Interviewer: A phenylalanine sits in a loop of our target, a DOT1 domain-containing protein, close to several acidic residues. We start with a 75-residue minibinder against that site.

Target: MSTATSVVSRASEVKCDHDLHAFLCGLEADSSLFEPEQLRERLIALDDLDAGFGGFDSENSTRCADSRIHQRAKAIRTRLEAANADLYQSVRSDVVRDGQPRTLLQWLQDAASQNKSKSPLPGLGFDCRDELVSGVLQLREPSEPNLQRSPEMAPYQPTPVRHILHLIAATALAEDDVFVDLGSGLGHVPLLVSMVTGAESLGIEVQAAYIASARECAQSLHLSRVRFIPQDAREADLSSGTVFYLYSPFNGSILTDVLSALRMESRRRSIKICSLGPCTRTVANEAWLKASALPDTGRITVFDSQ

Starting binder: MKEEQLKILERSGVTLEDVIDFFEENGIPVESMEEDFSNLTEDDVRYLLRQFKKTKSMTPEGIRELFRKLFFDVL

Here is the predicted structure of the unmutated complex.
Amino acid sequence: MSTATSVVSRASEVKCDHDLHAFLCGLEADSSLFEPEQLRERLIALDDLDAGFGGFDSENSTRCADSRIHQRAKAIRTRLEAANADLYQSVRSDVVRDGQPRTLLQWLQDAASQNKSKSPLPGLGFDCRDELVSGVLQLREPSEPNLQRSPEMAPYQPTPVRHILHLIAATALAEDDVFVDLGSGLGHVPLLVSMVTGAESLGIEVQAAYIASARECAQSLHLSRVRFIPQDAREADLSSGTVFYLYSPFNGSILTDVLSALRMESRRRSIKICSLGPCTRTVANEAWLKASALPDTGRITVFDSQ
Amino acid sequence: MKEEQLKILERSGVTLEDVIDFFEENGIPVESMEEDFSNLTEDDVRYLLRQFKKTKSMTPEGIRELFRKLFFDVL
């Protein structure tokens, strides 16, 4: 074996026990895989372990080889998951200790540098940074039924971390800003904004169960400058906001009413609106807004009020 | 769907047929979804498959909304 990486052939593409043994041996021999900075590679290894060993059962494999291979696969999976959990807890501890946004931002930048495909490729924008942030936030998904949801409201959709970081950079979001997420869902965006900036951050969300989860997360991380308000966005007090975010939280008349309320604020002062998803087409049609770049539903578009 | 995305699905133990069956069982038409999948990166597919594996207990509406994220460029 000339290198450890040459032993890790794309094992999920092969179908015999010999190739699965080689794949496991490669993972077991690669001590660098357990370094904190190797999150992306650990996630890929975990995906490939699931692909290679998720289909083993007594009907489709030899009894002896199954037992040993499955035990080894389970052992290495547990080690990889433990390394991820240790990273997440280390970052959580840094956030709780003194709210060091620089530390979290450094981890997010380091995770990005492990992404070999770091080009601005088309796509939704998800990568290993989303797994890092998910592991740090530990948001509890509510099981309660949606108690108040009109046909014009979309269910919660998390914004990819890459887009949130772009939003922060493109608006130069800073401590004297007030960030408002209109339709914040579980609160990924306001929580991340609070952790990586000094800005006040507000999540407006009608679903009380989502609000409860978001508040629980903020409390556990000692985030004192993020708040969640259980309210219809049409009724929200927008007067303190400086940067507003819309990720297709609603459409139709609800979106029209919210944009009308934002227009009223823009008559008093300059504001920024950031959009992602299909709502960008509607926001781009507002005559009182000027996009900083060509609007694109697959990217954050920043609009300045006129 | 592109050959790359199909290989990632198959390596993850999820076939295109599994995805189609999943959508059809939940009342979601699938005839145009192959074009929507062509825009996803490898990282997108891996992330969504991890979420897909977590959603076994989700309602049909929740599942439909998760996969709507795959196609928001079409809307």

How do the two meet?

Designer: All structures and rankings here are computed, so any claim about binding is a prediction. That phenylalanine is the target's F126. The binder's fourth helix lays Y47 against it, while D44 hydrogen-bonds to the loop's backbone. Binder D43, R46 and R50 form salt bridges nearby. This design is our first reference.

Interviewer: What happens with the binder substitutions T55A and D73F?

Designer: The mutant ranks about level with the reference. Position 55 makes no steady contact either way. In the fifth helix, D73 has none either, whereas F73 rests against target L124, Y247 and L276. The pose shifts, and the new hydrophobic contacts bring no net gain.

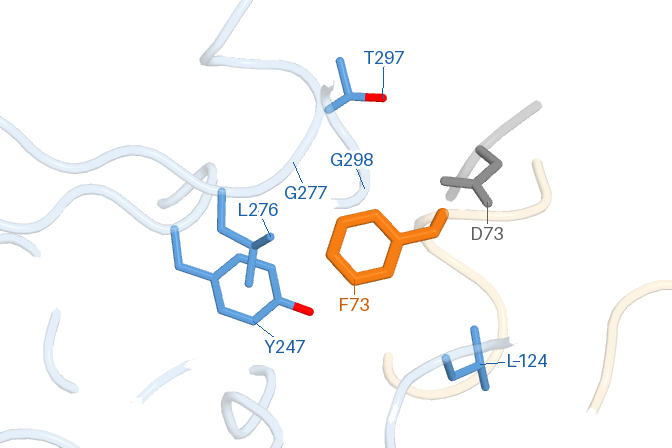
D73F near target L124, Y247 and L276, with the old side chain gray, the new one orange and target residues blue. Only one of the repeated predictions is pictured each time, with dashes for its possible hydrogen bonds; some don't hold up in repeat predictions, and the text doesn't count them.

Interviewer: And D73F paired with F72I?

Designer: Again the rank hardly moves. Binder F72 only grazes target P278; in a shifted pose, I72 meets Q157, and F73 reaches L124, Y247, G277 and P278. The contacts don't explain why this brings no benefit.

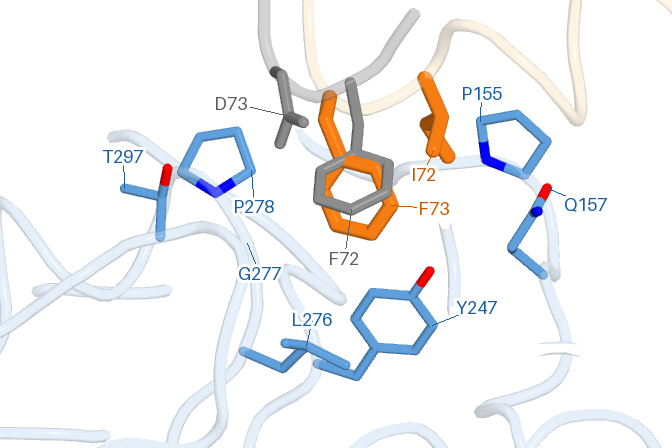
D73F and F72I with target Q157, Y247, G277 and P278.

Interviewer: How about Y47E with E65H?

Designer: That ranks far lower, and no reliable pose emerges. Binder Y47 lies against target F126, D130 and E131, while E65 has no steady partner. Trading an aromatic ring for a negative charge beside two acids is the likely problem, though this mutant cannot separate the substitutions.

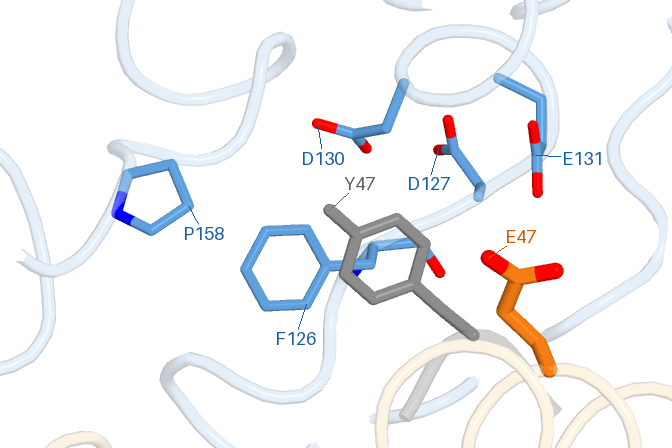
Y47E beside target F126, D130 and E131.

Interviewer: What do M1S and F72I do?

Designer: They leave the ranking essentially unchanged. The binder's first residue stays clear of the target, and position 72 loses only its faint touch on target P278 as the pose moves. Little seems to be at stake at either position.

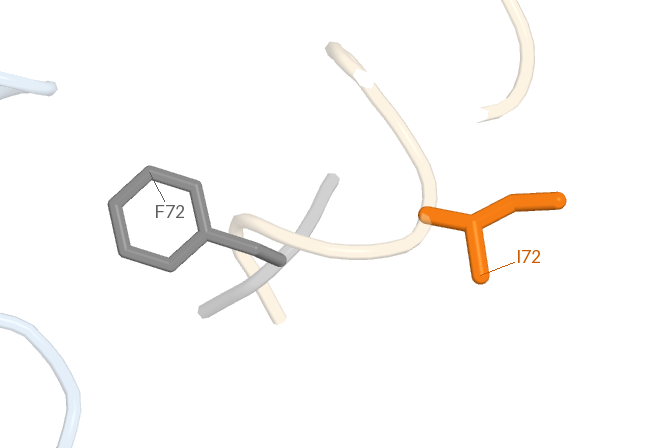
F72I, with the old binder laid onto the new pose and no target residue close enough to draw.

Interviewer: What about L40V and T41S, in the loop before the binder's fourth helix?

Designer: This mutant ranks higher and becomes the reference. Binder L40 and T41 lean on target L124 and P122, but V40 just brushes G123 and S41 has no steady contact. The pose shifts, bringing binder R11 against target A51. Smaller side chains may let the binder settle more favorably, though neither substitution can be credited alone.

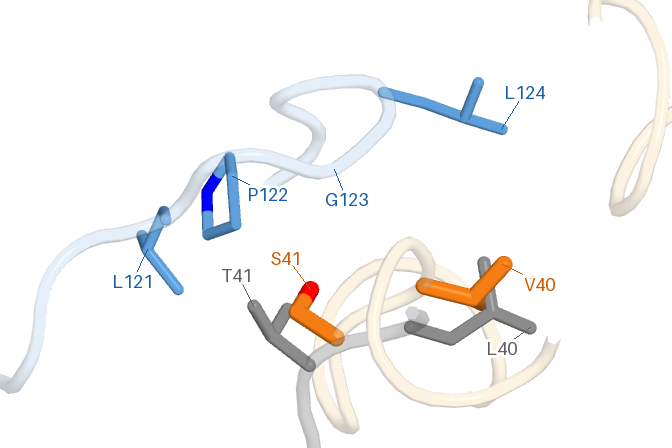
L40V and T41S beside target P122, G123 and L124.

Interviewer: From there, R11I and V40A?

Designer: The rank falls far lower. In the binder's first helix, I11 keeps only a trace of the arginine's contact with target A51. A40 skims target G123 just as valine does, and the pose changes. Losing a long, positive side chain near target D48 could matter, but so could trimming the binder's loop.

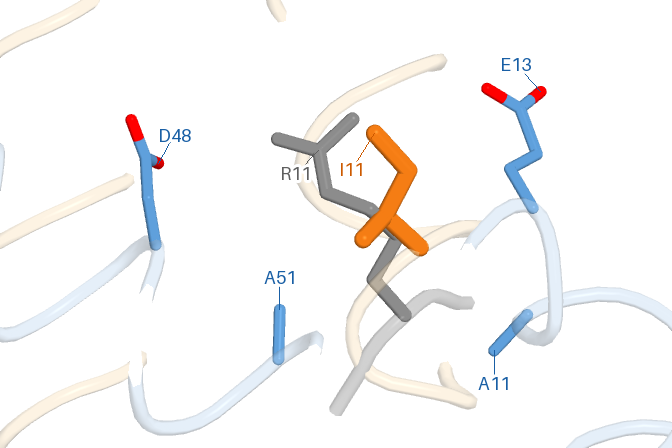
R11I near target D48 and A51.

Interviewer: Take R50E with E61D.

Designer: Far lower than the reference, with no dependable pose. Binder R50 bridges target D47 and E131 and lies against L43; E61 has no steady contact. A glutamate at 50 would face two like charges, so I suspect that reversal more than the conservative E61D.

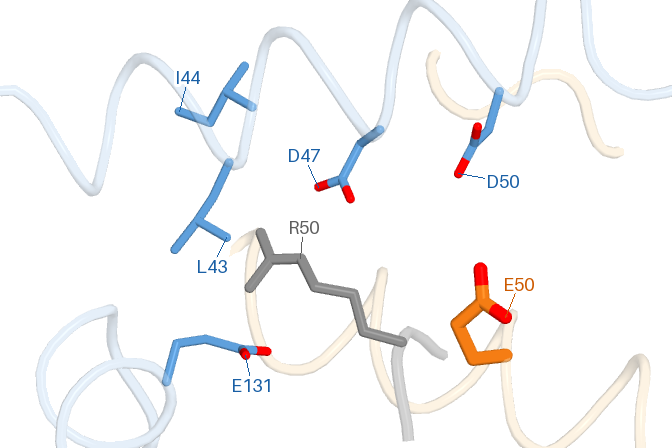
R50E near target L43, D47 and E131, with the mutant laid onto the earlier design's pose.

Interviewer: What does F72I do alone?

Designer: It ties with the reference, more or less. In the current pose, binder F72 sits against target Y247, S248 and P278. Isoleucine makes only glancing contacts with L124, Q157, Y247 and P278. Apparently the ring isn't essential here.

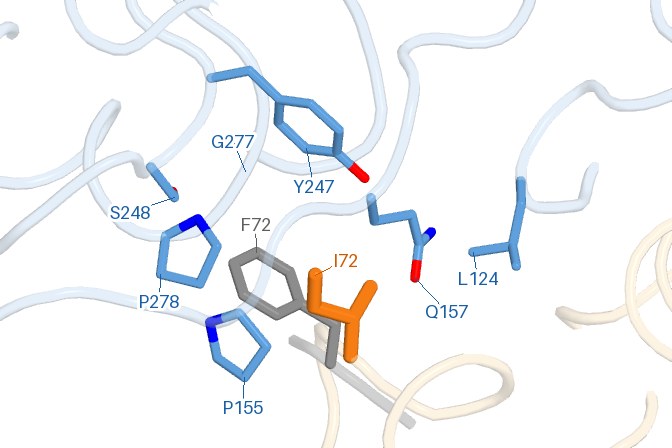
F72I among target Q157, Y247, S248 and P278.

Interviewer: And R64N?

Designer: No real change in rank. Neither side chain at this spot in the binder's fifth helix engages the target steadily. Binder R11 gains a salt bridge to target D48, without an evident payoff.

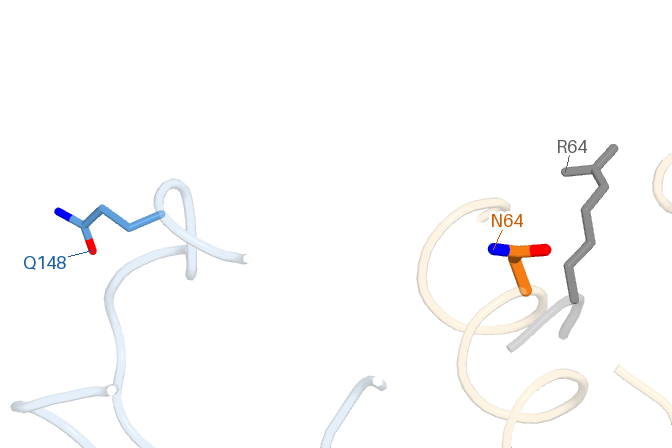
R64N near target Q148.

Interviewer: How do Y47I and F72L fare?

Designer: Together they rank lower. In a shifted pose, binder I47 still meets target F126 and E131 but exchanges D130 for D127. L72 keeps only Y247 of the phenylalanine's partners. Since position 72 tolerates isoleucine, I lean toward blaming the lost tyrosine, whose flat ring offers more surface than a branched chain.

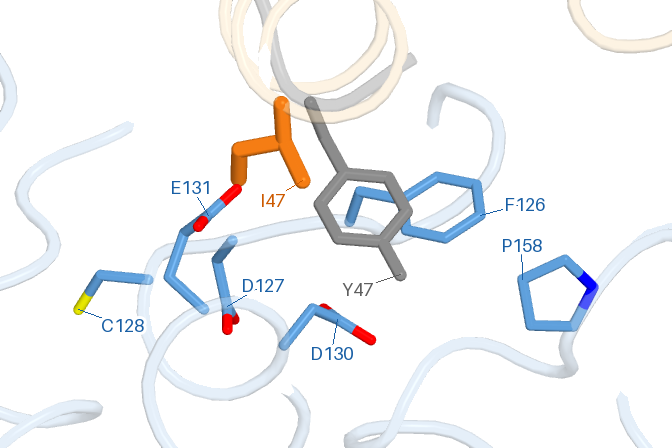
Y47I with target F126, D127, D130 and E131.

Interviewer: What about Y47N by itself?

Designer: It ranks far lower, and the prediction finds no trustworthy pose. This isolates the binder's tyrosine. Asparagine is short and polar, and probably cannot cover target F126 or span to D130 and E131. That fits the other mutants: hydrophobic isoleucine retains a pose, while glutamate does not.

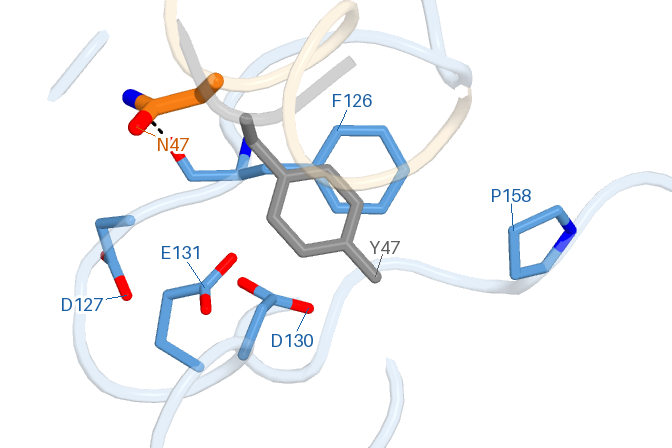
Y47N beside target F126, D130 and E131.

Interviewer: And D73F by itself?

Designer: It ranks higher, so we carry it forward. Binder D73 only skirts target G277, P278, T297 and G298. F73 nestles against G123, L124, L276, G277, T297 and G298, where a ring plausibly suits the leucines and exposed glycine backbone better than a charge does. The pose shifts; binder R11 bridges to target D48, and binder D44 loses its hydrogen bond to target L124. The earlier D73F mutants lack V40 and S41 and each carry another substitution, so the benefit seems to depend on context.

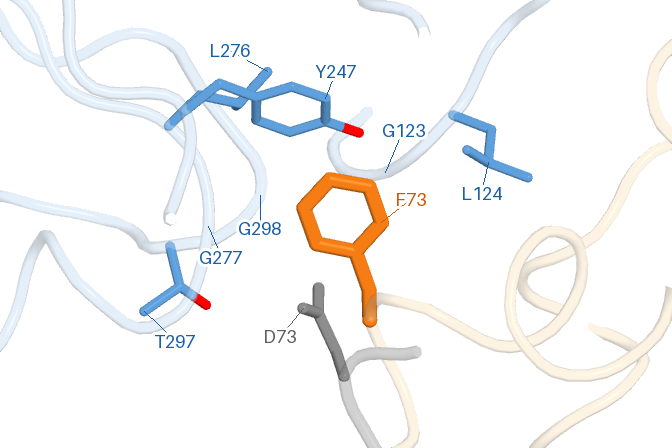
D73F among target G123, L124, L276, G277, T297 and G298.

Interviewer: What comes of K54R?

Designer: The mutant ranks about the same, so lysine stays. Binder K54 lightly touches target S134, whereas arginine forms a salt bridge with E131. Binder R50 already pairs with that glutamate, which may limit the value of another partner.

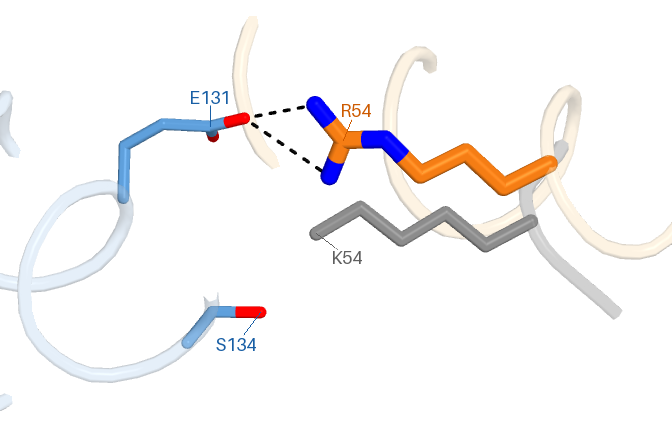
R54, introduced by K54R, near target E131 and S134.

Interviewer: And D18K with D36I?

Designer: They rank higher, giving a new reference. These positions, in the binder's second and third helices, make no steady target contact before or after. Elsewhere, binder K69 now meets target P158, and binder E65 comes near the like-charged target E141. Those contacts don't readily explain the gain. A less negative binder might suit this acidic site, but that is conjecture.

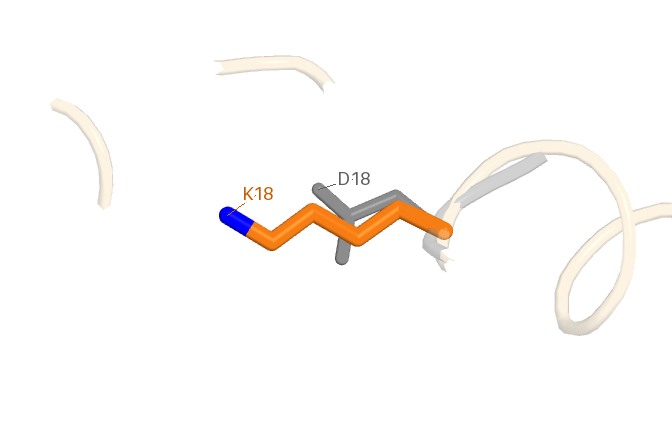
D18K, with no target residue close enough to draw.

Interviewer: Which design comes out best overall?

Designer: That last one, carrying D18K, D36I, L40V, T41S and D73F. It ranks far higher than the start, with a confidently predicted interface.

Its sequence: MKEEQLKILERSGVTLEKVIDFFEENGIPVESMEEIFSNVSEDDVRYLLRQFKKTKSMTPEGIRELFRKLFFFVL

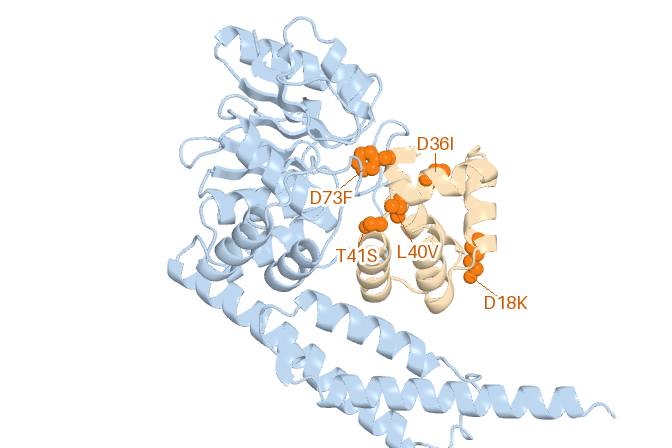
The final complex, with the target pale blue, the binder pale orange and side chains that differ from the start as orange spheres.

Interviewer: So what does this target want from a binder?

Designer: The predictions favor an aromatic residue at binder position 47, covering target F126, and positive side chains at 11, 46 and 50, facing target D47, D48 and E131. Binder D43 pairs with target R40, and D44 holds the backbone of target G125 and F126, though neither is varied here.

They also favor phenylalanine at binder 73 against the target's L124 and L276 patch, in the setting of the smaller V40 and S41. Position 72 accepts phenylalanine or isoleucine. Avoid short polar or acidic residues at 47, and be wary of a negative charge at 50 or of losing arginine at 11 while shrinking position 40 further.